# Substitutions in a minibinder for a STAS-like domain-containing protein

The binder covers a patch of loops and helices on its target, a STAS-like domain-containing protein from Pseudomonadota. A glycine-rich loop presents a methionine and stretches of backbone, another loop offers a tyrosine, and several acidic side chains lie nearby.

Target sequence: MNVGSISVTKQFSEYPAGRYRQDGKFSGEVFRDDLLAPSLKRHDVVEIDLDGAMGYGSSFLEEAFGGLVRKHHMDPKSLRKQLRFKSNDEPSLVDEIWVYIDDARA

The starting design is a 77-residue minibinder that meets this surface with its first and third helices.

Starting sequence: GVELLKEIYRVIRQRARAVKLGDFELARELAKEAEELIAYFKEKFKGDKKLDIVGENHKNALKDVKRDHRREEAAAQ

Structure prediction before any mutation:
Amino acid sequence: MNVGSISVTKQFSEYPAGRYRQDGKFSGEVFRDDLLAPSLKRHDVVEIDLDGAMGYGSSFLEEAFGGLVRKHHMDPKSLRKQLRFKSNDEPSLVDEIWVYIDDARA
Amino acid sequence: GVELLKEIYRVIRQRARAVKLGDFELARELAKEAEELIAYFKEKFKGDKKLDIVGENHKNALKDVKRDHRREEAAAQ
């Protein structure tokens, strides 16, 4: 089993913000396209560490994770097998992310 | 600090969820709560560079939620 790792604070930003590239270099679209989707294509499992960041807005999370379904056409059932989250700072964040992913299929 | 910022982001996320579910009364209440928390943060931490980042995140989140709200109302007609 091939396992990838992404730490948002160490590999992207302590201050993730915005939805699209034009909103900034630490936006959800940038995170999705430059880090998240490539890792999901190269690994069977991707472990995502959300701890340590200032906080996460709805536009960032929805574009980063809902955009996997909307823009990369990934299947939510497959993503449940592939994505693992660490979010000790805000445990409820993980359930919110899955809502974004599931809602994006509609 | 950081705990207040996380609380602000949590309220903003809850508002977006309320809009998605069509609970526009709750969405308005949460928007007011977010604005009050942001105003308190700006007063307490005036001059902090983190304030500019929070302000931009709030504006972007409200813009996206307003767009989603209009699309959902149009689809329900």

All structures and binding effects described here are computed, not measured. Each variant is made from, and compared with, the best design so far, called the parent. Substitutions always refer to the binder.

## Lys6Arg + Arg67Glu

If Lys6Arg + Arg67Glu goes ahead, the parent is predicted to be roughly matched, so it stays. On helix 1, Arg6 keeps lysine's salt bridge to target Asp89 and trades contact with target Met54 for a hydrogen bond to the target's Ala53 backbone. Glu67 removes a positive charge near target Arg19 but finds no steady partner.

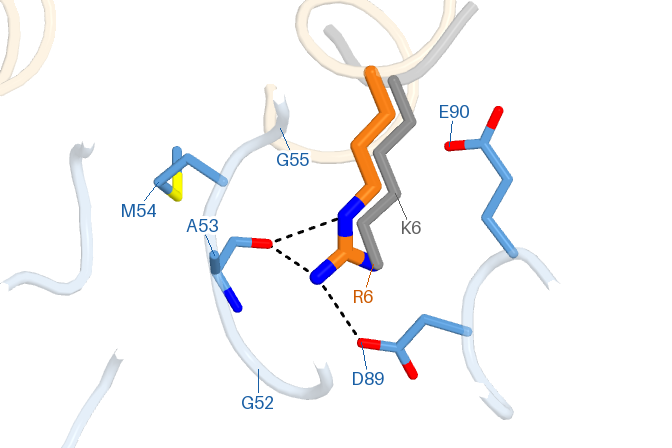
Lys6Arg near target Ala53, Met54 and Asp89, with the old side chain gray, the new one orange and target residues blue. Throughout, dashed lines are the polar contacts of just the one model drawn; only those that persist from model to model count as bonds in the text.

## Ile53Phe + Asp64Leu

For the Ile53Phe + Asp64Leu variant, predicted affinity declines. On the parent's helix 3, Ile53 rests against target Tyr15 and Asp64 against target Ser59. The variant cannot be placed reliably, so explanations are tentative: phenylalanine may be too bulky, or leucine may suit the polar serine poorly.

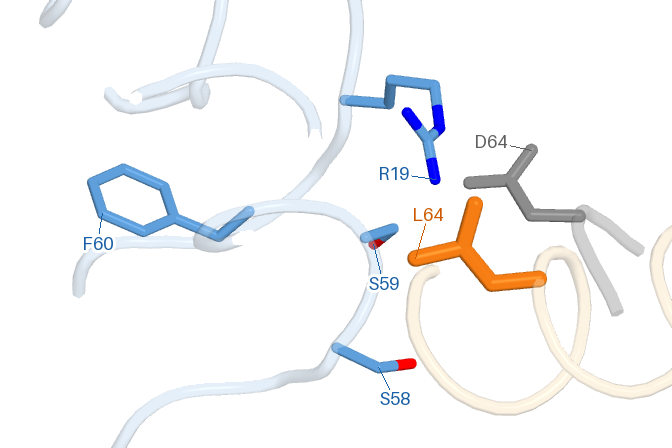
Asp64Leu, laid onto the parent's pose, near target Arg19, Ser59 and Phe60.

## Lys20Glu + Asn57Gly

When Lys20Glu + Asn57Gly enters the parent, modelled binding weakens, and the binder's position becomes uncertain. The parent's Lys20 lies against target Asp103, which could repel a glutamate. Its Asn57 only grazes target Ala17 and Gly18, but a flexible glycine there could loosen helix 3.

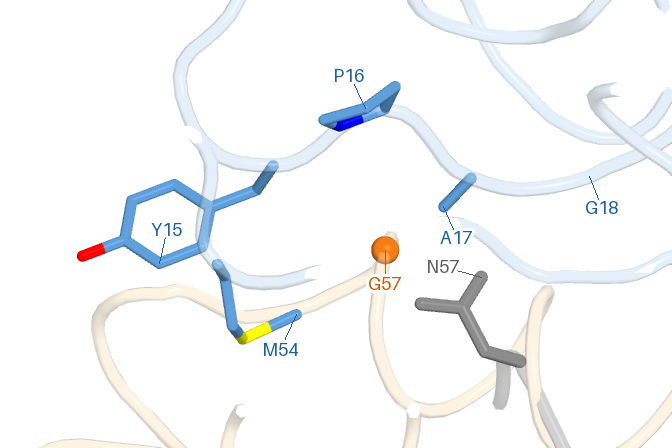
Asn57Gly, overlaid on the parent's pose, beside target Pro16, Ala17 and Gly18.

## Arg13Phe + Ala16Ser

The Arg13Phe + Ala16Ser variant is expected to bind less tightly than the parent. Binder Arg13 hydrogen-bonds to the target's Tyr56 backbone, forms salt bridges with its Glu90 and Glu96, and lies against its Gly57, Ser58 and Leu93. Phenylalanine cannot supply those polar bonds. Binder Ala16 only skims target Ser58, making the arginine the likelier loss, though no dependable pose confirms this.

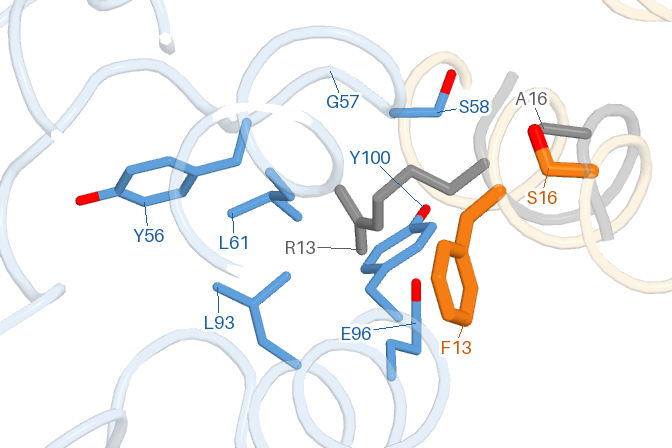
Arg13Phe + Ala16Ser, laid onto the parent's pose, near target Tyr56, Ser58 and Glu96.

## Arg10Asn + Lys50Leu

With Arg10Asn + Lys50Leu, the parent is predicted to remain the better binder. Its Arg10 brushes target Glu90, and its Lys50 leans on target Tyr15. Removing positive charges may reduce attraction to this acidic surface, but the variant's own contacts are unresolved.

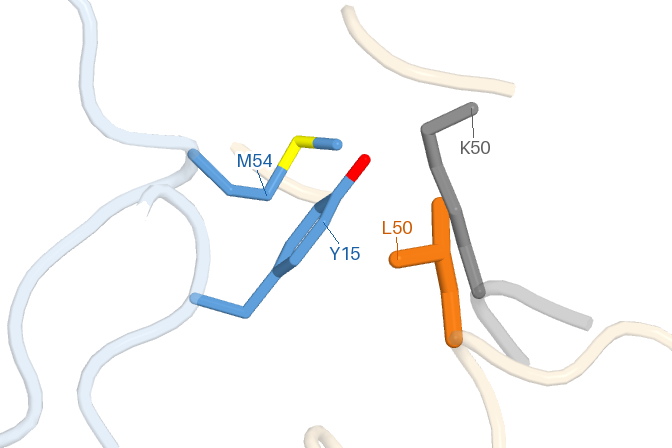
Lys50Leu with target Tyr15 and Met54.

## Leu5Phe + Arg13Tyr

For Leu5Phe + Arg13Tyr, computed affinity falls, and no trustworthy pose emerges. Binder Leu5 sits against target Met54, where phenylalanine might crowd the loop. Tyrosine at position 13 can donate a hydrogen bond, but lacks the charge to pair with the target's glutamates.

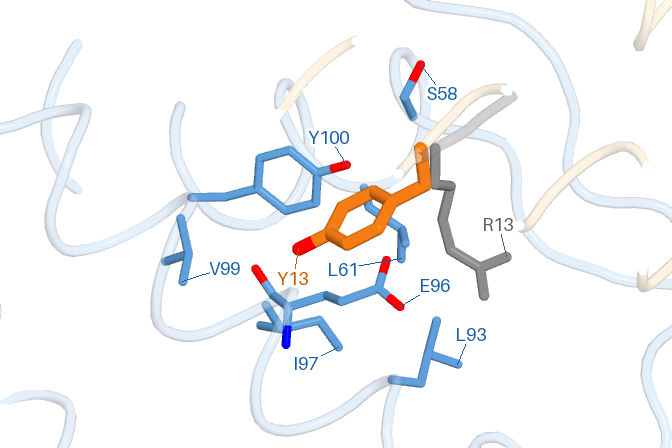
Arg13Tyr, superimposed on the parent's pose, near target Ser58, Leu93 and Glu96.

## Arg13Tyr + Arg17Gln

When Arg13Tyr + Arg17Gln is introduced, predicted binding declines, again without a settled pose. Binder Arg17 has no steady target contact in this parent. Suspicion therefore falls on the substitution shared with the previous variant, which removes Arg13's salt bridges.

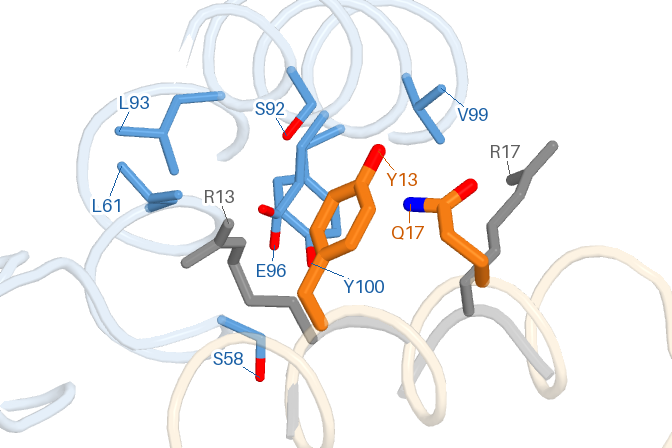
Arg13Tyr + Arg17Gln near target Leu93, Glu96, Val99 and Tyr100.

## Lys50Tyr + Asn57Ser

The Lys50Tyr + Asn57Ser variant is expected to bind about as tightly as the parent, which is kept. Tyr50 makes only glancing contact with target Tyr15 and Met54, and Ser57 has no steady partner. Gains elsewhere may compensate: binder Asn60 meets target Gly18, and binder Asp64 hydrogen-bonds to target Ser59.

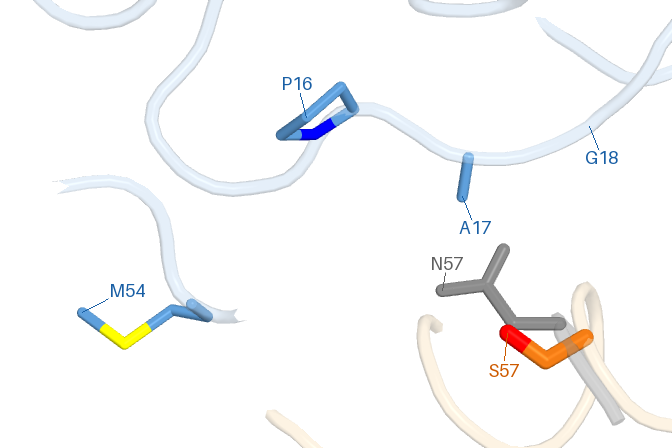
Asn57Ser beside target Pro16, Ala17 and Gly18.

## Arg13Ile + Lys50Ala

If Arg13Ile + Lys50Ala is made, the parent keeps the predicted advantage. Isoleucine lacks the reach and charge that link Arg13 to target Glu90 and Glu96, while alanine removes most of the side chain resting on target Tyr15. Either could matter, and the variant's placement is unclear.

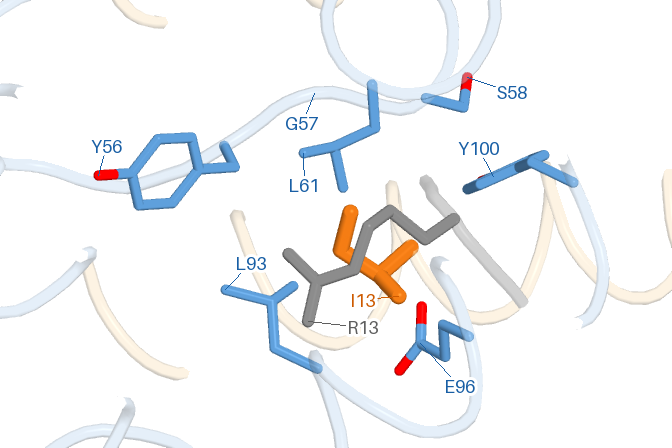
Arg13Ile, laid onto the parent's pose, near target Tyr56, Leu93 and Glu96.

## Asn57Lys + Asp64Gly

For Asn57Lys + Asp64Gly, modelled affinity drops. Lysine puts a long, charged side chain where asparagine lightly touches target Ala17 and Gly18. Glycine removes the side chain meeting target Ser59 and may destabilize helix 3. Without a reliable pose, the cause stays open.

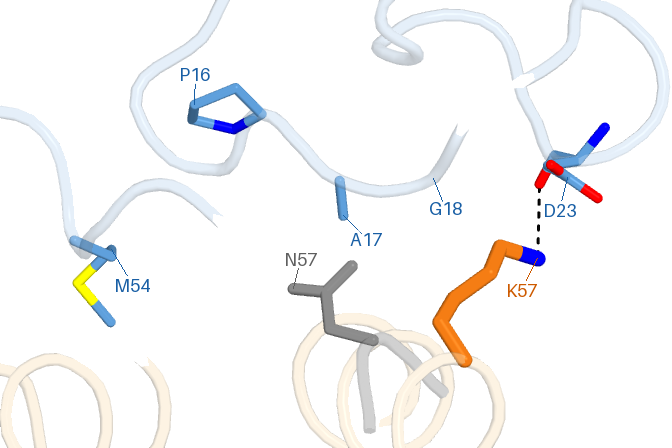
Asn57Lys near target Ala17, Gly18 and Asp23.

## Leu5Ala + Lys6Arg

When Leu5Ala + Lys6Arg is introduced, predicted binding improves greatly, and this variant becomes the parent. Ala5 largely withdraws from target Met54, while Arg6 hydrogen-bonds to the target's Ala53 backbone and pairs with its Asp89. Elsewhere, binder Lys50 gains a salt bridge to target Glu14, and binder Lys20 eases away from target Asp103.

Arg6 makes the same contacts alongside Arg67Glu without a net gain, so they do not explain the result alone. Perhaps the smaller alanine lets helix 1 settle better against the loop, but neither substitution is tested separately.

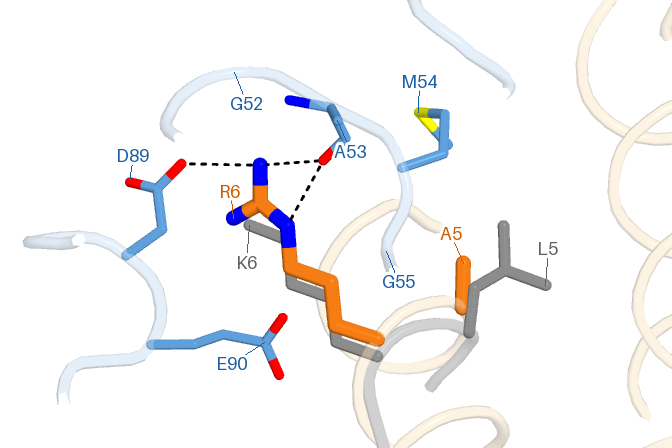
Leu5Ala + Lys6Arg beside target Ala53, Met54 and Asp89.

## Arg10Tyr + Ile53Leu

The Arg10Tyr + Ile53Leu variant is expected to bind about as well as the new parent, which stays. Tyr10 gives up arginine's salt bridge to target Glu90 for faint contact with target Ser92 and Glu96. Leu53 rests on target Tyr15 as isoleucine does. Binder Lys50 also loses its bridge to target Glu14, suggesting that neither bridge is essential.

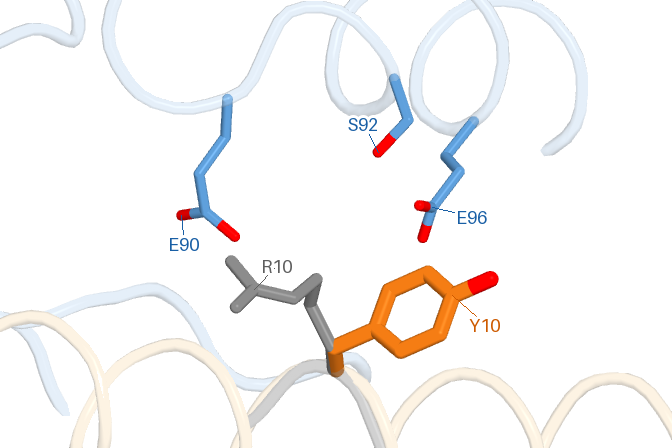
Arg10Tyr with target Glu90, Ser92 and Glu96.

## Arg6Ile + Arg13Val

If Arg6Ile + Arg13Val goes ahead, the parent is predicted to be the far better binder. Both arginines' backbone hydrogen bonds and salt bridges disappear. Ile6 lies against target Glu90, and Val13 scarcely reaches target Ser58 and Glu96. The binder shifts, and its Asp68 loses bonds to target Arg19 and Ser59. Short hydrophobic side chains seem unable to anchor it on this polar patch.

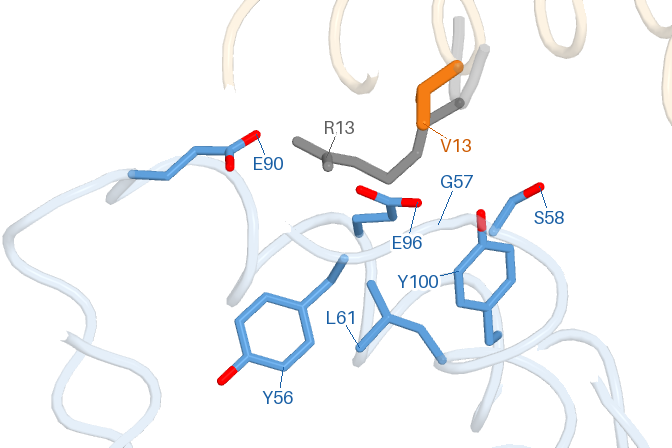
Arg13Val near target Tyr56, Ser58, Glu90 and Glu96.

## Ala16Ser + Arg17Pro

For Ala16Ser + Arg17Pro, computed affinity declines. In this parent, Arg17 forms a salt bridge with target Asp103. Neither new residue holds a target contact, and proline, lacking a backbone amide hydrogen, may distort helix 1. Binder Leu51 gains contact with target Met54, while binder Asp68 loses its hydrogen bond to target Ser59.

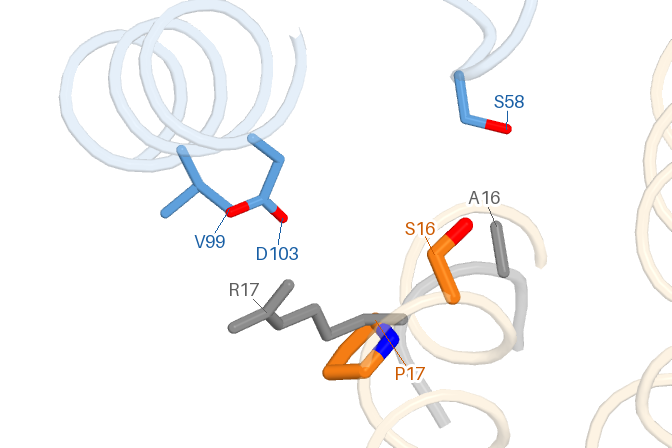
Ala16Ser + Arg17Pro with target Ser58, Val99 and Asp103.

## Arg15Met + Leu51Tyr

When Arg15Met + Leu51Tyr enters the parent, modelled binding improves, and both substitutions carry forward. On helix 3, Leu51 hardly reaches target Met54, whereas Tyr51 packs against it. Aromatic rings pair well with methionine's polarizable sulfur, a plausible source of the gain. Binder position 15 has no steady target contact before or after, though it could contribute indirectly.

Meanwhile, binder Asp64 no longer sits near the like-charged target Asp23, and binder Asp68 loses its bonds to target Arg19 and Ser59.

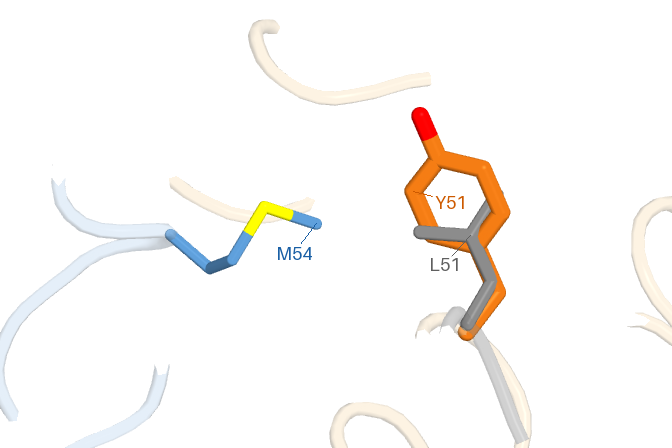
Leu51Tyr with target Met54.

## Lys20Ile + Lys50Ile

The Lys20Ile + Lys50Ile variant is expected to bind about as tightly as the parent and is not adopted. Ile20 loses a marginal contact with target Asp103. Ile50 exchanges a salt bridge to target Glu14 for hydrophobic contact with target Tyr15, possibly an even trade.

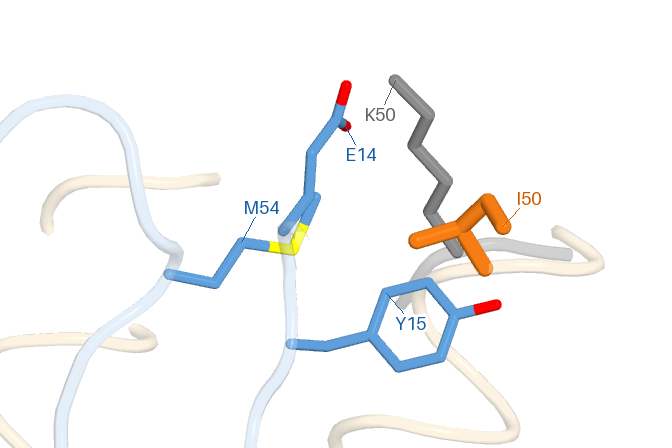
Lys50Ile with target Glu14, Tyr15 and Met54.

## What this target wants from a binder

The best design carries Leu5Ala + Lys6Arg + Arg15Met + Leu51Tyr. It is predicted to bind far better than the start, with a confidently modelled interface.

Final sequence: GVELAREIYRVIRQMARAVKLGDFELARELAKEAEELIAYFKEKFKGDKKYDIVGENHKNALKDVKRDHRREEAAAQ

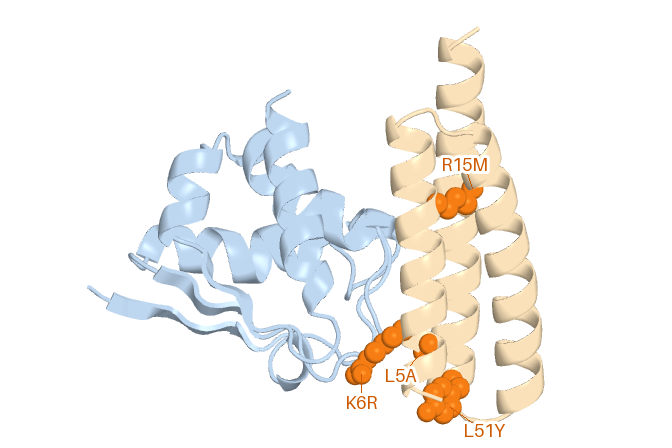
The final complex, with the target pale blue, the binder pale orange and side chains that differ from the start as orange spheres.

On helix 1, the predictions favor arginines at positions 6 and 13, each joining a target backbone hydrogen bond to charge pairing, along with a small alanine at 5. Binder Tyr9 lies along the target loop from Met54 to Gly57. Binder Arg10 and Arg17 add salt bridges to target Glu90 and Asp103, though Arg10 appears replaceable.

On helix 3, they favor covering the target's Met54 and Tyr15 with tyrosine at binder position 51 (tested only with Arg15Met) and aliphatic side chains at 53 and 54. Binder position 50 seems to tolerate lysine, tyrosine or isoleucine.

The predictions argue most consistently against aromatic or aliphatic replacements for binder Arg13. Variants that put glycine or proline into these helices, or replace binder Asp64, also fare worse, though each carries a second substitution that may share the blame.